# Minibinder mutations against a PTS subunit IIA

The target was the PTS sugar transporter subunit IIA from a Myxococcales bacterium, or possibly one domain of it. Its site comprised the helical residues R50 and L53, a loop from A54 to A58, nearby I64, H66, D89 and I91, and a helical stretch from S110 to R124.

Target sequence: MLVELLSAERVLLGIEPADKHALLSAVADVFATDDPTLSARAVLQVLEDRERLASTGAGSGVAIPHGRLGALSEMRAVLAIIPRGVEFDAIDGDPVTLVVAILGPLNQPSAHLKALARVSRAVRDEGVRAALLASESVAAVMSTLSANAGRF

Starting binder, 72 residues: MPDELPTREEVAEIERRHPESIRAFFRRDYGDDVAEAVDEAMATGSGFTLLFYDVLGDPEDSRRFWRAVQRR

Predicted complex (target, then binder):
Amino acid sequence: MLVELLSAERVLLGIEPADKHALLSAVADVFATDDPTLSARAVLQVLEDRERLASTGAGSGVAIPHGRLGALSEMRAVLAIIPRGVEFDAIDGDPVTLVVAILGPLNQPSAHLKALARVSRAVRDEGVRAALLASESVAAVMSTLSANAGRF
Amino acid sequence: MPDELPTREEVAEIERRHPESIRAFFRRDYGDDVAEAVDEAMATGSGFTLLFYDVLGDPEDSRRFWRAVQRR
């Protein structure tokens, strides 16, 4: 479940990146700070490589940047809330206010796709999205995710 | 062309022509949860692009997808 892929250190409340690159850089830095065996540059490259295929801005203010790395043995996530939004070239043209970035191991492509599908479906729920965007603490984010674990 | 990823317009055309084949592919290979996400994405015109490029970016998944959709 998504809550199991997160930690308190991988939840970013109220960030204001200047653009898409700055957002992805901030996310990559968090992954690398949380796990020093990860290179921020390598994580950023993986996220940008996926964006180059087509934006992971899925609409309704949501983006799910993602990729796979050989350094990982399990999936991990970063959740970021961007109150003012950031231009992300999302499929509906709207700014992104909620980001759930997912990294996974190279050797589990099917599990990676299943996780992406579950997260995408869950954050499309307006109630879940509104509750996450209204969160004032990491604990509130984690509580919302736990309460909706069956959707994830 | 077979070595290049389809454009967003080409993906939309495949969705219009073969929605049942796409649903069946994702259900068979990735299960009910993924198939439901794909159904919702096709209904809104957005989420399939997210998952589709992950499938087509892997050579083995891409071959299985095209075989299923094009009935080769």

Nothing was tested at the bench, and all structures and binding effects were computed. Mutations always refer to the binder, and each mutant was built on the best design so far and compared with it.

## 1. Y30D+T44Y

With Y30D+T44Y, predicted binding suffered. Binder Y30 in helix 2 had rested against target S110 and L113, while loop residue T44 had grazed target R124. The mutant could not be placed reliably. A charged aspartate may have been a poor neighbour for leucine, but the bulky new tyrosine could also have been responsible.

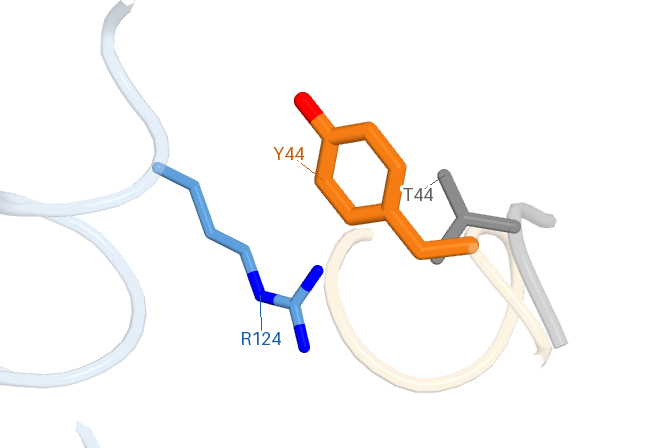
T44Y near target R124, with the mutant laid onto the earlier pose; close-ups show old side chains in gray, new ones in orange and target residues in blue. The close-ups each come from a single predicted structure, whose polar contacts are dashed; the description keeps to bonds found in a majority of the models.

## 2. T44E+L51V

T44E+L51V produced roughly equivalent predicted binding. Binder E44 formed a salt bridge with target R124. In helix 4, L51 had nestled against target L113, L116 and A117, whereas the shorter valine only brushed L113. The gain and loss may have cancelled, and the starting design was kept.

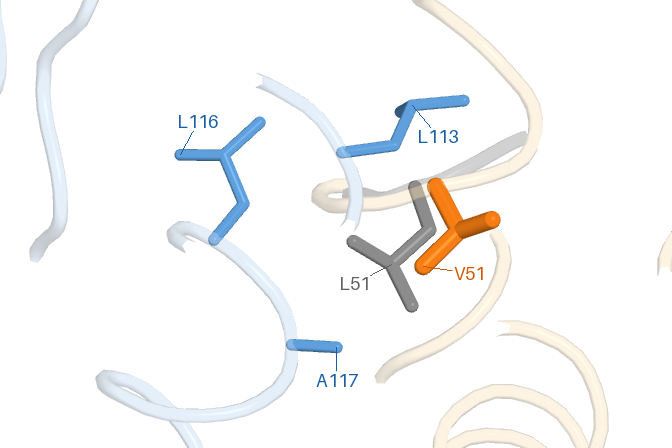
L51V beside target L113, L116 and A117.

## 3. R8K+Y30F+G47F+Y53W

Relative to the best design so far, R8K+Y30F+G47F+Y53W was predicted to bind about the same. In helix 4, W53 extended the tyrosine's contact with target A54 to R50 and L53. F30 still met target S110 and L113, suggesting that the hydroxyl was dispensable. K8 and F47 lost their predecessors' faint contacts. Elsewhere, binder F26 and T49 gained contacts, but L50 left target H66. The mutations were not retained.

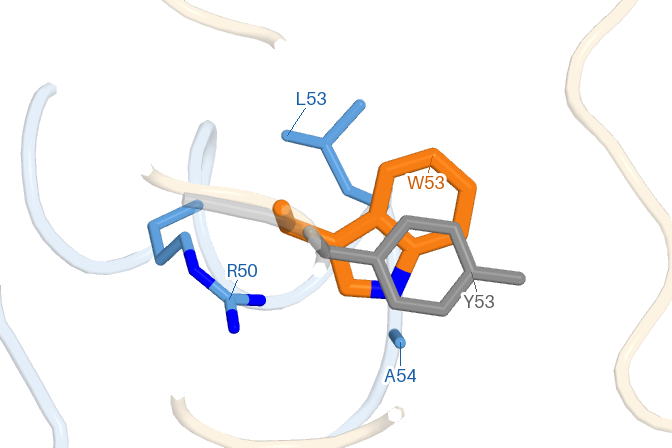
Y53W with target R50, L53 and A54.

## 4. R8D+E36L

When R8D+E36L was introduced, modelled binding weakened and no dependable pose emerged. Binder R8 in helix 1 had lain at the edge of target A54, S55 and D89, so an aspartate there might have been repelled by D89. In helix 3, leucine could not reproduce E36's salt bridge with target R121. Either change could have been costly.

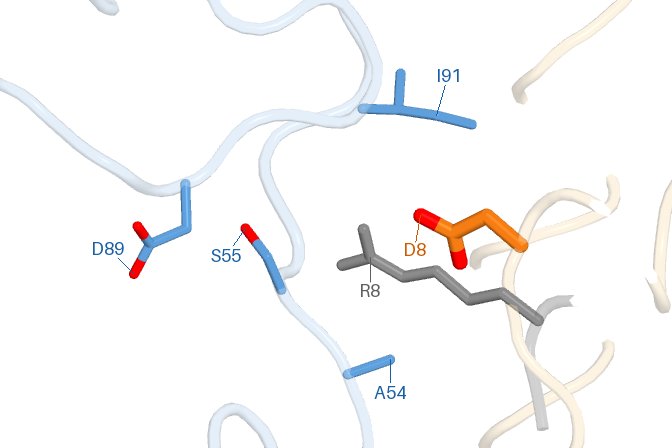
R8D near target A54, S55, D89 and I91.

## 5. Y30M+E40W

For Y30M+E40W, predicted binding declined, and the binder's placement was uncertain. Methionine replaced the ring that had met target S110 and L113. Tryptophan removed the helix 3 carboxylate that had paired with target R121. Losing an acid beside this basic helix was a plausible cause, although neither mutation was tried alone.

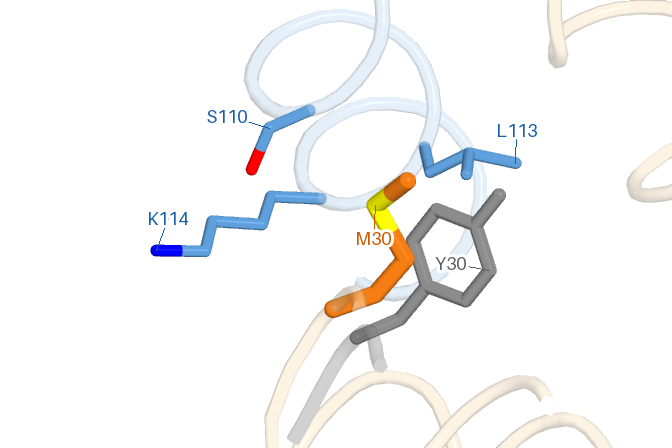
Y30M beside target S110, L113 and K114.

## 6. D29N+A37M

D29N+A37M gave much the same computed binding as the best design so far. Binder N29 in helix 2 skimmed target S110, as the aspartate had. M37 in helix 3 kept the alanine's contact with target A117 and also reached S120. There appeared to be room for a longer side chain, but the pair brought no clear benefit and was set aside.

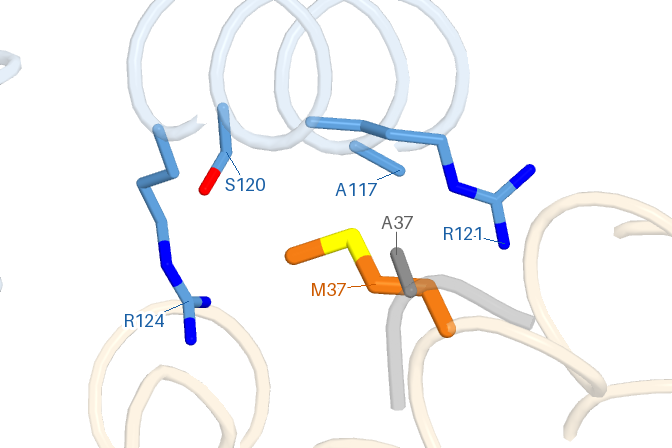
A37M facing target A117, S120, R121 and R124.

## 7. F26Y+Y30H

Against the best design so far, F26Y+Y30H was expected to bind similarly. Binder Y26 in helix 2 settled against target L113, where phenylalanine had made no lasting contact, and V55 reached the same leucine. H30 preserved the contacts with target S110 and L113 and added a hydrogen bond to S110. These additions did not explain the unchanged outcome, and the starting design remained in use.

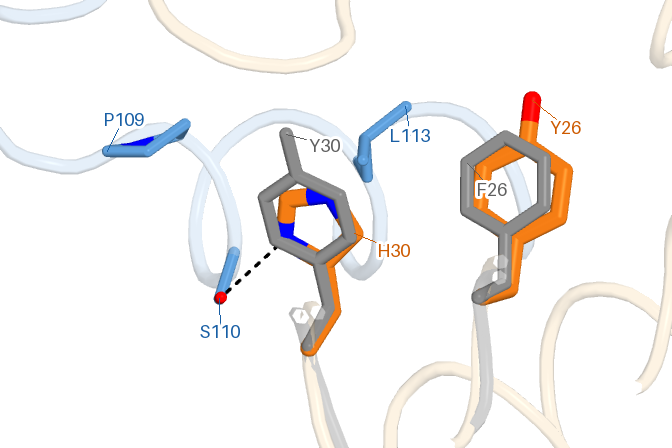
Y30H and F26Y near target P109, S110 and L113, with the old binder laid onto the new pose.

## 8. R8Q+T44D

Once R8Q+T44D was introduced, predicted binding improved greatly, and this mutant became the best design so far. Binder Q8 lay against target A54 and I91, where arginine had only skirted the surface. D44 leaned on target R121, replacing threonine's slight contact with R124.

The pose also shifted. Binder E36 formed a salt bridge with target K114, and D33 left R118 for S110 and K114. Binder Y30 lost target L113, and V34 lost K114. Neutral glutamine may have fitted the loops better, while the added acid probably suited the basic helix, but their contributions could not be separated.

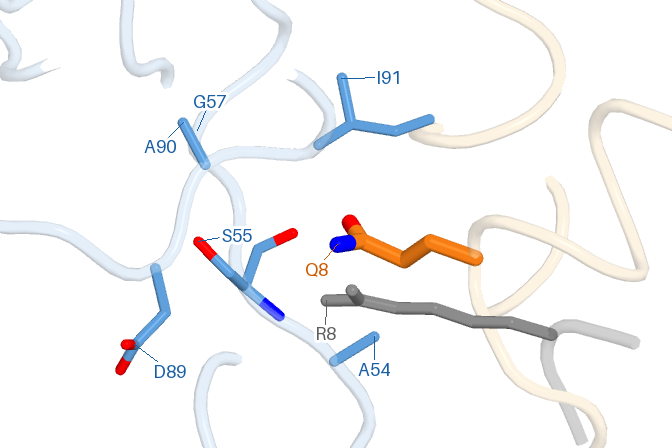
R8Q among target A54, S55, D89 and I91.

## 9. D33N+Y53F

With D33N+Y53F, predicted binding suffered badly. Binder D33 in helix 3 had touched target S110 and formed a salt bridge with K114. Neutral N33 made only glancing contacts with target A117, R118 and R121, and E36 lost its close fit against K114. F53 kept target L53 and A54 but no longer met R50. Both the acid and the tyrosine hydroxyl may have helped hold this pose.

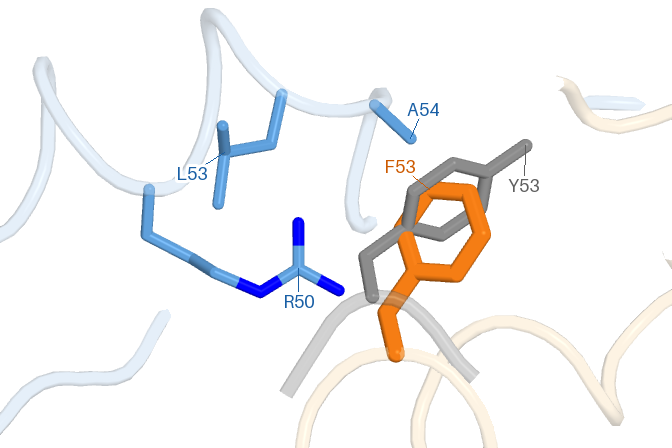
Y53F beside target R50, L53 and A54.

## 10. Q8K+L50K

Q8K+L50K produced far looser predicted binding, with no trustworthy pose. Binder L50 in helix 4 had fitted against target T56, I64 and H66, with a backbone hydrogen bond to target R50. Lysine would have brought a positive charge into that partly nonpolar pocket, near an arginine. Q8K also replaced the side chain that had met target A54 and I91, so the cause remained ambiguous.

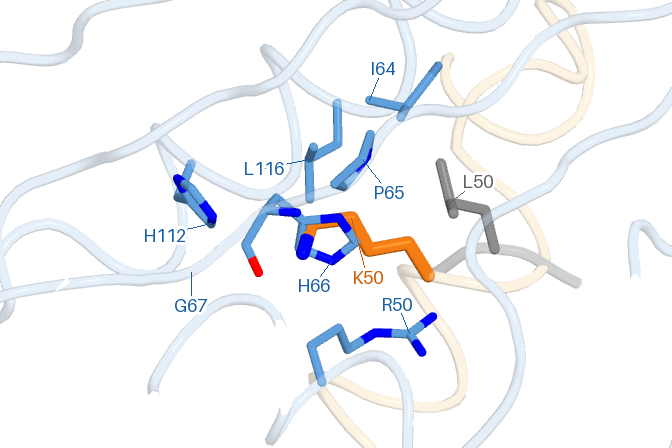
L50K near target R50, I64, H66 and L116, with the mutant laid onto the earlier pose.

## 11. V34P+L50I

Relative to the best design so far, V34P+L50I was predicted to bind far worse. Binder I50 kept the backbone hydrogen bond and the contacts with target T56 and I64, but exchanged H66 for A58. P34 only grazed target S110 and L113, whereas valine had sat firmly against L113. Binder Q8 also lost target A54. Proline may have distorted helix 3, and isoleucine's branching may have fitted the pocket less well.

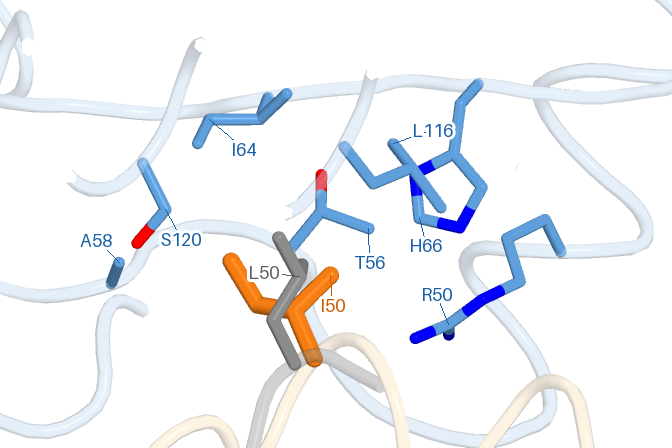
L50I among target R50, T56, A58, I64 and H66.

## 12. E36K+S46M+T49V+L50V

When E36K+S46M+T49V+L50V was introduced, modelled binding weakened sharply and the complex could not be predicted with confidence. E36K reversed the charge that had paired with target K114, and L50V shortened the side chain in the pocket. These seemed the likeliest causes, although binder S46 had also brushed target R124 and T49 had contacted target I91.

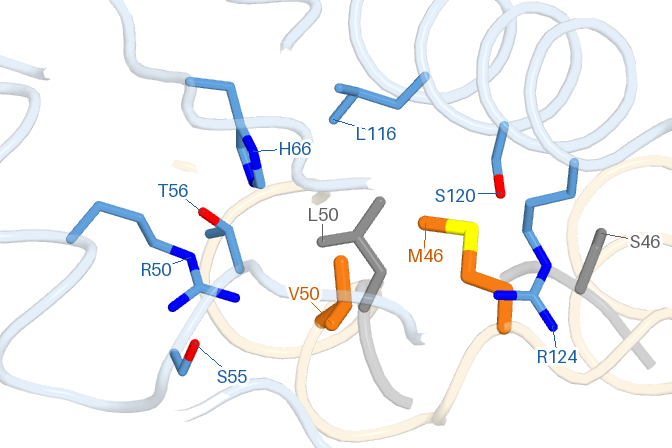
L50V and S46M near target R50, T56, H66 and R124.

## 13. L5H+A41V+D44E+L50T

For L5H+A41V+D44E+L50T, predicted binding fell steeply, and the binder adopted a different pose. Binder H5 retained the leucine's contact with target L53. V41 and E44 moved from target A117 and R121, respectively, to R124, where E44 formed a salt bridge. Small, polar T50 lost the backbone hydrogen bond and the pocket contacts, keeping only a faint touch on target R50. That loss probably outweighed the new ion pair.

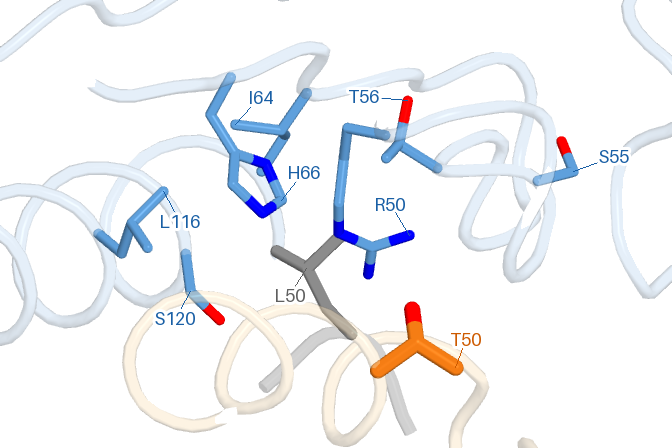
L50T near target R50, T56, I64 and H66.

## 14. D33E+E36K

D33E+E36K gave much weaker computed binding than the best design so far. Both original acids had formed salt bridges with target K114. In the shifted pose, binder E33 paired with target R118, while K36 lay against the similarly charged R121. Binder F26 and Y30 gained contact with target L113, but A37 lost L113 and K114, and Q8 lost A54. Charge repulsion may have helped displace helix 3, though the longer E33 could have contributed.

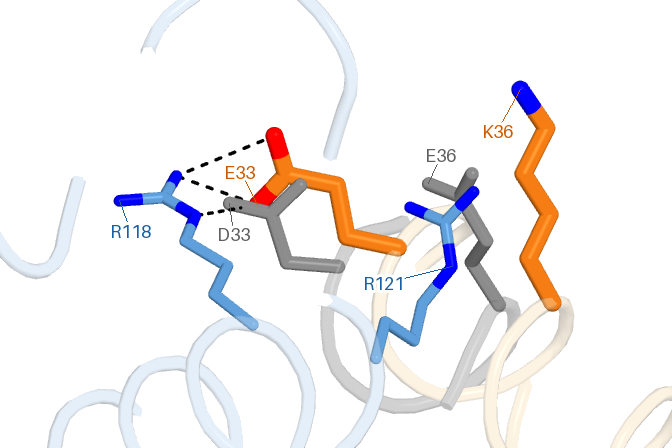
D33E and E36K near target R118 and R121, with the old binder laid onto the new pose.

## 15. A43R+V55I

Against the best design so far, A43R+V55I was predicted to bind better, and it was carried forward. Binder I55 in helix 4 kept valine's contact with target L113 and may have covered it more fully. In helix 3, A43 had made no persistent contact, whereas R43 lay against target R121 despite their like charges. Nearby binder E40 and D44 might have softened the repulsion, but the contacts did not clearly explain the gain.

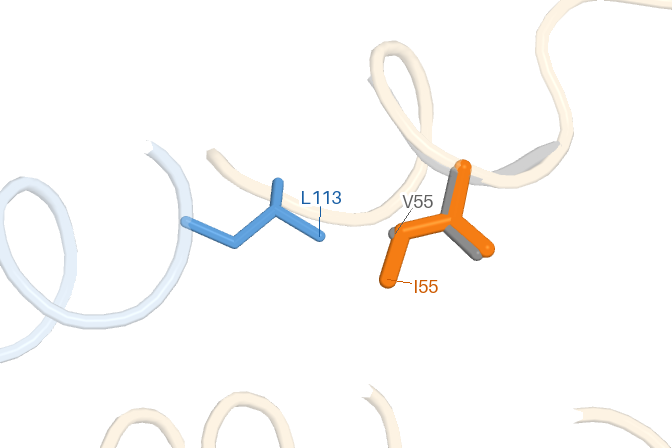
V55I beside target L113.

## 16. P2L+V34I+S46Y+L51V

Once P2L+V34I+S46Y+L51V was introduced, predicted binding improved, and the mutations were kept. In the binder's loop, Y46 gave up serine's hydrogen bond to target R124 but lay against both R124 and I91. V51 retained target L113 and L116 while losing A117, I34 moved from L113 to S110, and position 2 stayed out of steady contact.

Binder Q8 gained a hydrogen bond to the backbone of target S55, and D33 and E40 gained backbone hydrogen bonds with S110 and R121, respectively. D33 lost its salt bridge with target K114, and T49 left I91. The broad tyrosine ring was a plausible contributor, but no mutation was isolated.

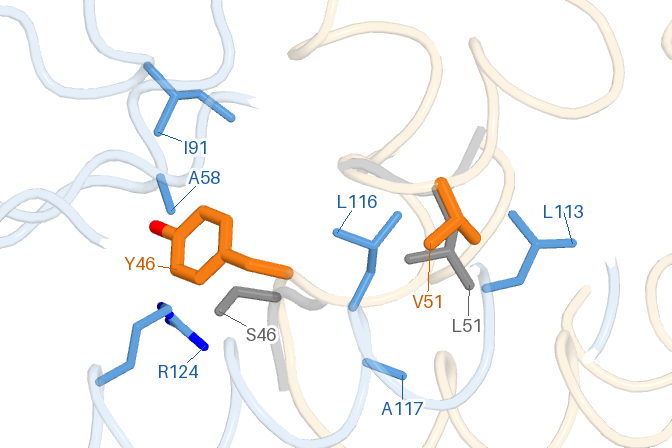
L51V and S46Y with target I91, L113, L116 and R124.

## Final design and what the predictions favored

Mutant 16 was the best overall, with a confidently modelled interface and far better predicted binding than the start. It carried P2L+R8Q+V34I+A43R+T44D+S46Y+L51V+V55I.

Final sequence: MLDELPTQEEVAEIERRHPESIRAFFRRDYGDDIAEAVDEAMRDGYGFTLVFYDILGDPEDSRRFWRAVQRR

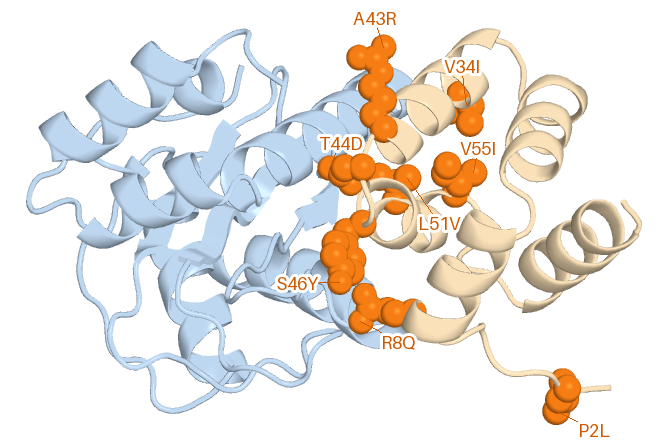
The final complex, with the target in pale blue, the binder in pale orange and side chains that differ from the start as orange spheres.

The predictions favored a helix 4 anchored by binder L50 against target T56, I64, H66 and L116. Beside it, binder D54 formed a salt bridge with target R50 and a hydrogen bond with H66, while Y53 covered target R50, L53 and A54. Nonpolar side chains at binder positions 51 and 55 suited target L113. Around target I91, the favored designs offered neutral glutamine at position 8 and tyrosine at 46.

The target's basic helix was best matched by acids at binder positions 33, 36, 40 and 44, with E36 pairing with target K114 and E40 with R118 and R121. Positive charge was tolerated at position 43. The predictions argued against replacing L50, removing or reversing the charges at 33, 36 and 40, and placing proline in helix 3, although each of these changes was made alongside others.